Biochemist: The target is the anti-sigma B factor RsbW from unclassified Actinomycetota.

Target sequence: MDDYVKIDIPAKAEFVSLGRLALSGLLRSRGGYSEDALDDLKLALTEACSNSVRHAYDHDEGQVHLEFTVHSDRVTLLIRDEGGGFHEEDDDCPECRGFDGLHLAEGGMGMSIIRAVVDGFDLQKPNGGGTVLILTKHRDL

Starting binder: MSERERERRERRKERFREVKEEMAKQFGVPESVAEEMYIEIIDEIGDQLGLTDDEADRLADGFFMAWKAEQQ

A model of the two together, with the target as the first chain:
């Protein structure tokens, strides 16, 4: 059966590296991913978690819920929060407008970066609030 | 916790002694707390996966290599 792991981290910038460590450590222990693939996955996870940190909880304490499923041929990352959510580019989020406009454009580029480095991408907005992002990357070794 | 598990946990602590200072700085906590956080996440993952002792050692090695990679 596939490996399935759940990890909750505080929605704070300093804890995103713990999520990267857990993902990279797990995949390195299993094998099957090149350094380039691991870097792509770490970049995608970092961008996804950073969106939850910046946009989901408005300075309030919250969590980012991570679920890693390691299949025989791929890994699936699920990144979930319960906050106000992250929206793709037509979201009029006040927090996104807190910069001089340049960071907001790069916030949209954050999702573009994720899409560029993963094989599968699905963004969901549950009715009860929050955001679920599901990412897939195939083994390359 | 069995004596064998306790010995494995102590080996993990010793192996990661060099990383705890950086983790403490990164998370804003004492080094002992950072070390316990690191070891506990490895143990939690191993428990969720139902790993054998050998598989848990490979997981811990993977985590050590992942940490070293983050240091560049």
């Amino acid at each position: 059966m596939d490996d399935y792991v759940k990890i909750d981290i505080p929605a704070k910038a300093e804890f995103v590296s713990l999520g990267r460590l857990a993902l990279s450590g797990l995949l390195r222990s299993r094998g099957g991913y090149s350094e380039d693939a691991l870097d792509d996955l770490k970049l995608a996870l970092t961008e996804a978690c950073s969106n939850s940190v910046r946009h989901a909880y408005d300075h309030d304490e919250g969590q980012v819920h991570l679920e890693f499923t390691v299949h025989s041929d791929r890994v699936t990352l699920l990144i979930r929060d319960e906050g106000g959510g992250f929206h793709e580019e037509d979201d009029d989020c006040p927090e996104c407008r807190g910069f001089d406009g340049l960071h907001l454009a790069e916030g949209g580029m954050g999702m573009s970066i994720i899409r560029a480095v993963v094989d599968g991408f699905d963004l969901q907005k549950p009715n009860g609030g929050g955001t679920v992002l599901i990412l897939t990357k195939h083994r390359d070794l | 916790m069995s004596e064998r598990e306790r010995e494995r946990r102590e080996r993990r602590k010793e192996r990661f002694r060099e990383v705890k200072e950086e983790m403490a700085k990164q998370f804003g906590v004492p080094e002992s707390v950072a070390e316990e956080m690191y070891i506990e996440i490895i143990d939690e993952i191993g428990d969720q996966l139902g790993l054998t002792d050998d598989e848990a050692d490979r997981l811990a090695d993977g985590f050590f290599m992942a940490w070293k990679a983050e240091q560049q």

Structural biologist: All structures and binding effects here come from computational prediction, not from experiments.

Biochemist: What does Y38L do in the binder's second helix?

Structural biologist: Y38 rests against target L21. With leucine, predicted binding is improved, and this becomes the reference. L38 only grazes L21, so a smaller side chain may let the surrounding surfaces fit better.

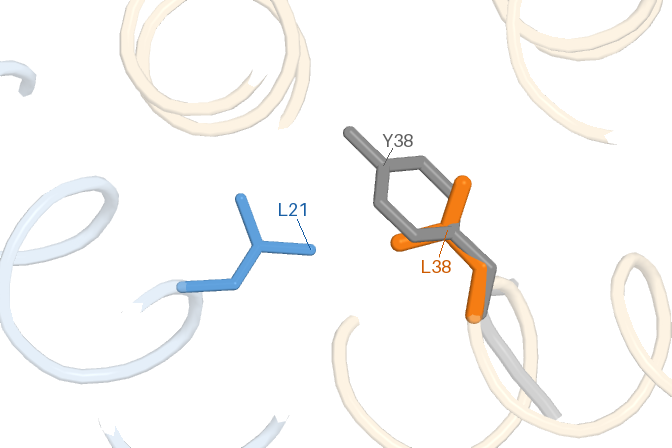
Y38L beside target L21, with the old side chain gray, the new one orange and target residues blue. Dashes in these pictures mark polar contacts in a single prediction; a bond that most other predictions lack is treated as absent in the text.

Biochemist: And M37R/E70M?

Structural biologist: M37 lies against target F15, while E70 forms salt bridges with target R20 and K42. Predicted binding is weaker. R37 hydrogen-bonds to the backbone of target D8, but M70 merely brushes target S17. Losing the salt bridges may outweigh the new bond, though either mutation could be responsible.

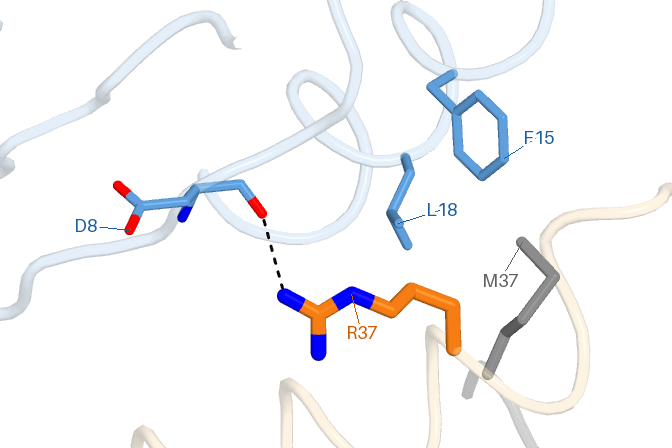
M37R with target D8, F15 and L18.

Biochemist: What about Q48M/L49D?

Structural biologist: Both sit against a target strand: Q48 touches V5 and K6 and hydrogen-bonds to the K6 backbone, while L49 contacts D3 and V5. The pair is predicted to destabilize the complex greatly, leaving no reliable pose. Methionine cannot replicate that bond, and aspartate may be repelled by target D3.

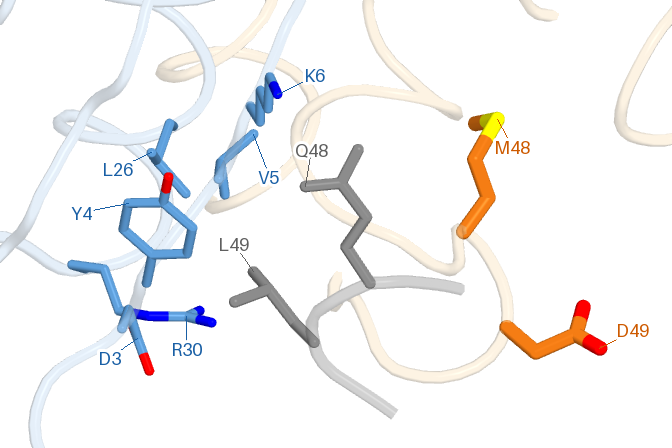
Q48M/L49D overlaid on the reference pose, near target D3, V5 and K6.

Biochemist: How does Q26R/L49N fare?

Structural biologist: Q26 hydrogen-bonds to target S17, and L49 covers target D3 and V5. Predicted binding is much weaker, and the binder's placement is uncertain. Even an uncharged polar residue may suit V5 poorly, but Q26R could share the blame.

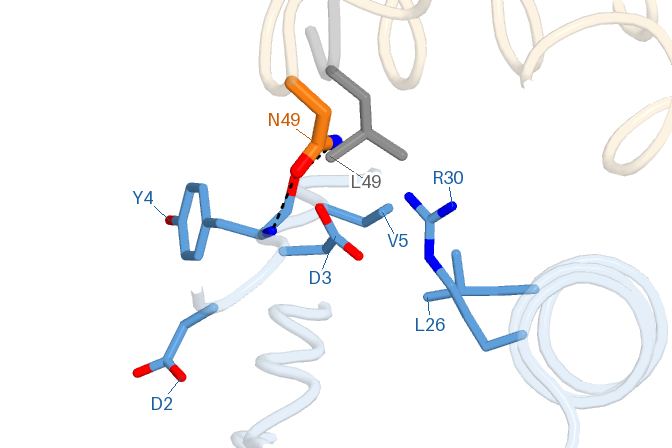
L49N with target D3, Y4 and V5.

Biochemist: And Q48N alone?

Structural biologist: Q48 supplies the bond to the target's K6 backbone. Predicted binding is sharply reduced, with no dependable pose. Asparagine keeps the amide but is one carbon shorter, so reach probably matters.

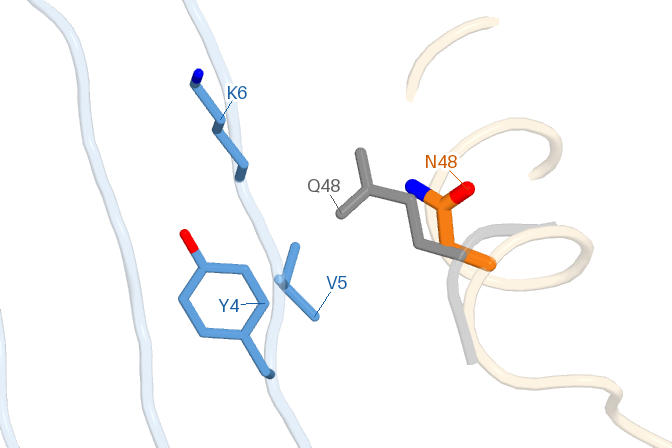
Q48N overlaid on the reference pose, beside target Y4, V5 and K6.

Biochemist: What happens with F63I/M65E in the third helix?

Structural biologist: F63 lies across target L21, A22 and G25, and M65 skims target R28. Together the mutations are predicted to stabilize the complex, giving a new reference. I63 keeps only L21, and E65 still just skims R28. Binder F27 gains target S17 as Q26 loses its bond there, and binder M37 gains target L18. Less bulk may let the helices settle, or glutamate may complement R28; the effects are not separable.

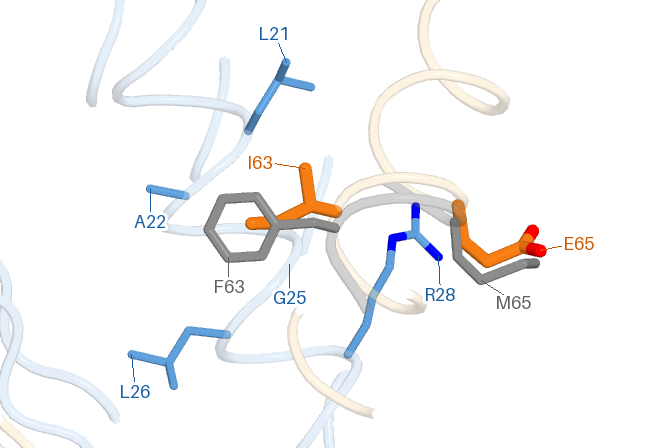
F63I/M65E with target L21, A22, G25 and R28.

Biochemist: What does F27Y do in the first helix?

Structural biologist: F27 sits against target E14 and S17. Predicted binding is reduced. Tyrosine keeps E14 and hydrogen-bonds to S17, so the contacts offer no clear explanation; perhaps the hydroxyl costs more to remove from water than the bond repays.

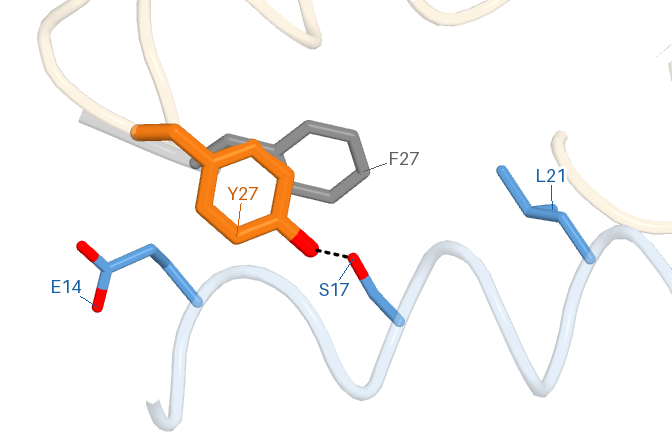
F27Y with target E14, S17 and L21.

Biochemist: And L59H?

Structural biologist: L59 meets target L26, leucine against leucine. Histidine is predicted to destabilize the complex severely, and no trustworthy pose emerges. A polar ring probably fits this hydrophobic spot badly.

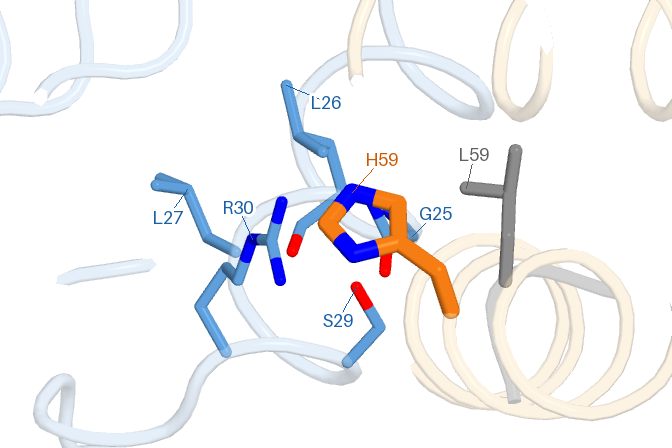
L59H overlaid on the reference pose, near target G25, L26 and S29.

Biochemist: How about M23L/M37R/I63F/E65D?

Structural biologist: M23 has no consistent target contact. M37 touches target F15 and L18, I63 touches L21, and E65 grazes R28. Predicted binding is weaker. L23, R37 and D65 behave much like their predecessors, while F63 regains target A22 and G25. More contact evidently need not help. Charge beside F15 and L18, or the returning ring, may be the cost.

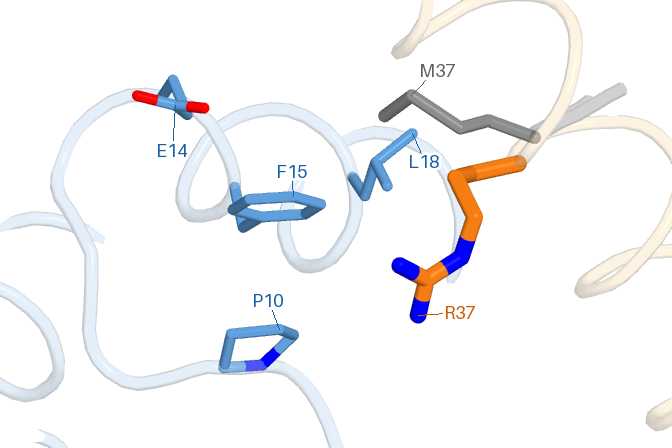
M37R with target E14, F15 and L18.

Biochemist: And M37K/Q48M/L51A/E70D?

Structural biologist: M37 covers target F15 and L18, Q48 bonds to the target's K6 backbone, loop residue L51 brushes target R30, and E70 pairs with target R20. Predicted binding is greatly reduced, and the pose is unresolved. Losing Q48 might suffice, given Q48N, but the other mutations may contribute.

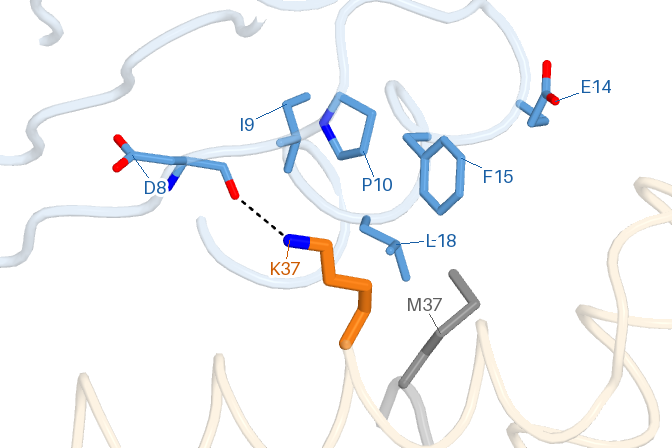
M37K with target E14, F15 and L18.

Biochemist: What comes of G62E/I63Y?

Structural biologist: G62 lightly touches target G25 and R28, and I63 rests on target L21. Predicted binding is far weaker, without a reliable pose. Both mutations add bulk, which may crowd the target helix.

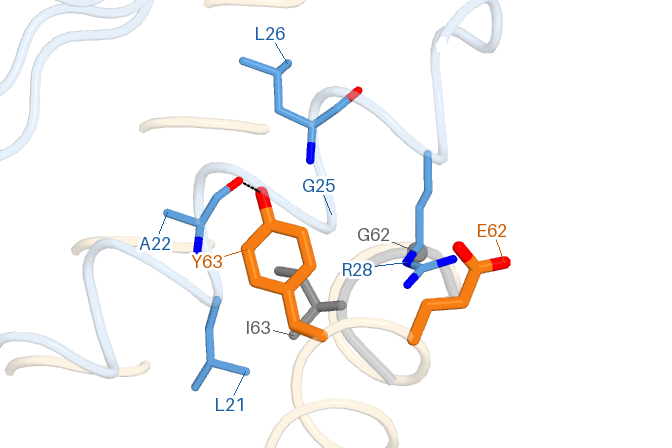
G62E/I63Y with target L21, G25 and R28.

Biochemist: And R15K/V29I/E65R/A66S?

Structural biologist: R15 makes no lasting target contact. V29, in a loop, grazes target E14, E65 grazes target R28, and A66 sits on target S24. Predicted binding is greatly improved, and this becomes the reference. K15 still has no steady contact, I29 packs against E14, and S66 hydrogen-bonds to target S24 and K42, reaching K42 through its backbone too. R65 lies against R28 despite their like charges. Binder F27, M37 and I45 also gain target A13, E14 and A22, respectively. The new bonds and closer packing are plausible causes, but no mutation is isolated.

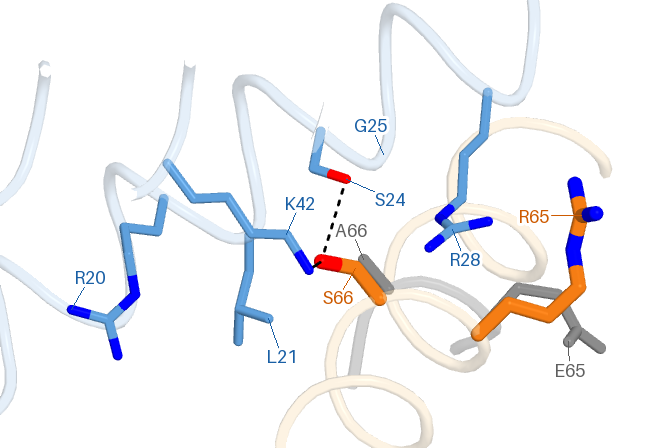
A66S and E65R with target S24, R28 and K42.

Biochemist: What does L38F do?

Structural biologist: L38 makes only glancing contact with target L18 and L21. Phenylalanine is predicted to destabilize the complex. It packs against both, while target A22 trades binder I45 for I63. As with the original tyrosine, a ring here may disturb the neighboring fit.

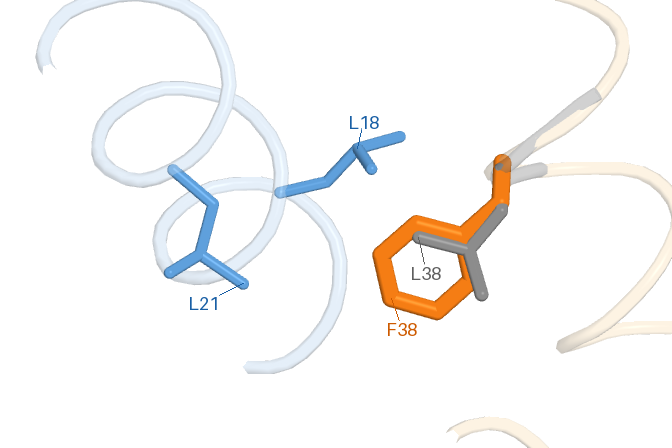
L38F with target L18 and L21.

Biochemist: And Q48H?

Structural biologist: Q48 still touches target V5 and K6 and bonds to the K6 backbone. Predicted binding is much weaker, with no convincing pose. Histidine can form hydrogen bonds, but probably lacks glutamine's reach and geometry.

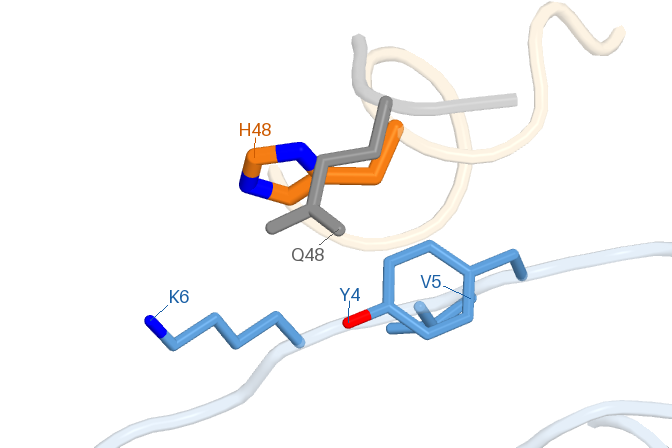
Q48H overlaid on the reference pose, beside target Y4, V5 and K6.

Biochemist: What about E55Y/G62Q?

Structural biologist: E55 forms a salt bridge with target R30, and G62 skims target G25 and R28. Predicted binding is strongly reduced, and the placement is uncertain. Tyrosine removes the charge pair, and glutamine may crowd G25; either could matter.

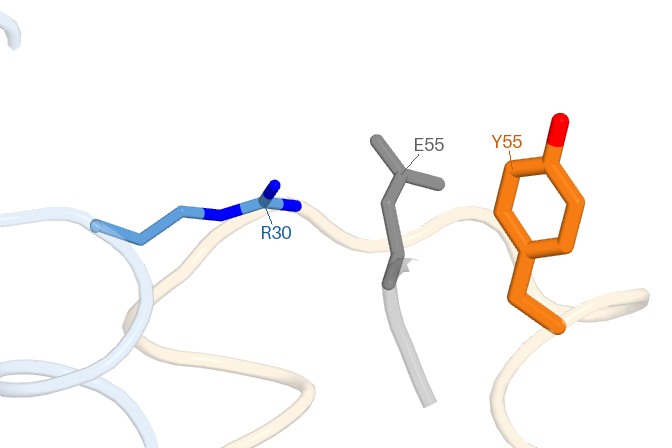
E55Y overlaid on the reference pose, beside target R30.

Biochemist: And F27Y/L59W?

Structural biologist: F27 contacts target A13, E14 and S17, and L59 contacts target L26. The pair is predicted to destabilize the complex markedly, leaving no dependable pose. F27Y is already unfavorable alone in an earlier reference, and tryptophan may be too large beside L26.

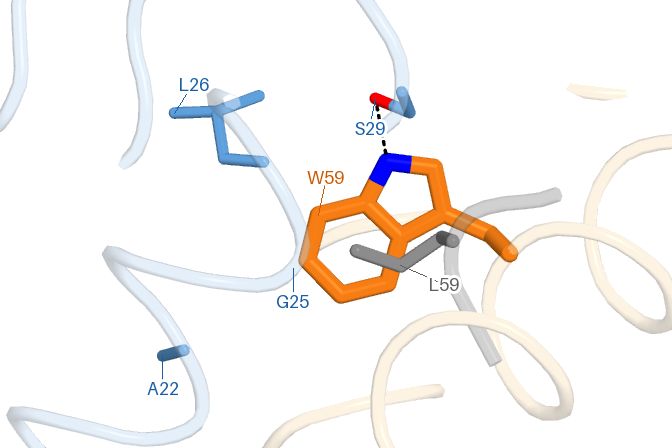
L59W with target A22, G25, L26 and S29.

Biochemist: Which design comes out best overall?

Structural biologist: The one carrying R15K/V29I/Y38L/F63I/M65R/A66S relative to the start. Its predicted binding is far stronger, and its interface is modelled with confidence.

Final binder: MSERERERRERRKEKFREVKEEMAKQFGIPESVAEEMLIEIIDEIGDQLGLTDDEADRLADGIFRSWKAEQQ

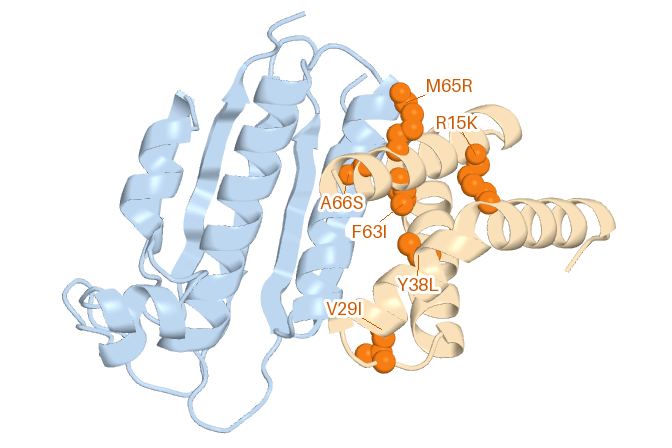
The whole final complex, with the target pale blue, the binder pale orange and side chains that differ from the start as orange spheres.

Biochemist: So what does this target want from a binder?

Structural biologist: The predictions favor a hydrophobic center of moderate bulk. Binder M37, I41 and I45 cover target F15, L18, I7, V5 and A22. Binder L49 adds to V5, L59 meets target L26, and I63 and W67 meet target L21. At the edge, binder F27 and I29 lie against target E14.

Around that center, they favor well-placed polar groups, most clearly binder Q48 bonding to the target's K6 backbone. The best design also has S66 bonding to target S24 and K42, E55 paired with target R30, and E70 with target R20 and K42, though these three positions only ever change alongside others.

Single mutations argue against replacing binder Q48, and against an aromatic ring at 38, histidine at 59 or tyrosine at 27. Combined mutations suggest, less firmly, avoiding positive charge at 37, polar residues at 49, and extra bulk at 59, 62 and 63.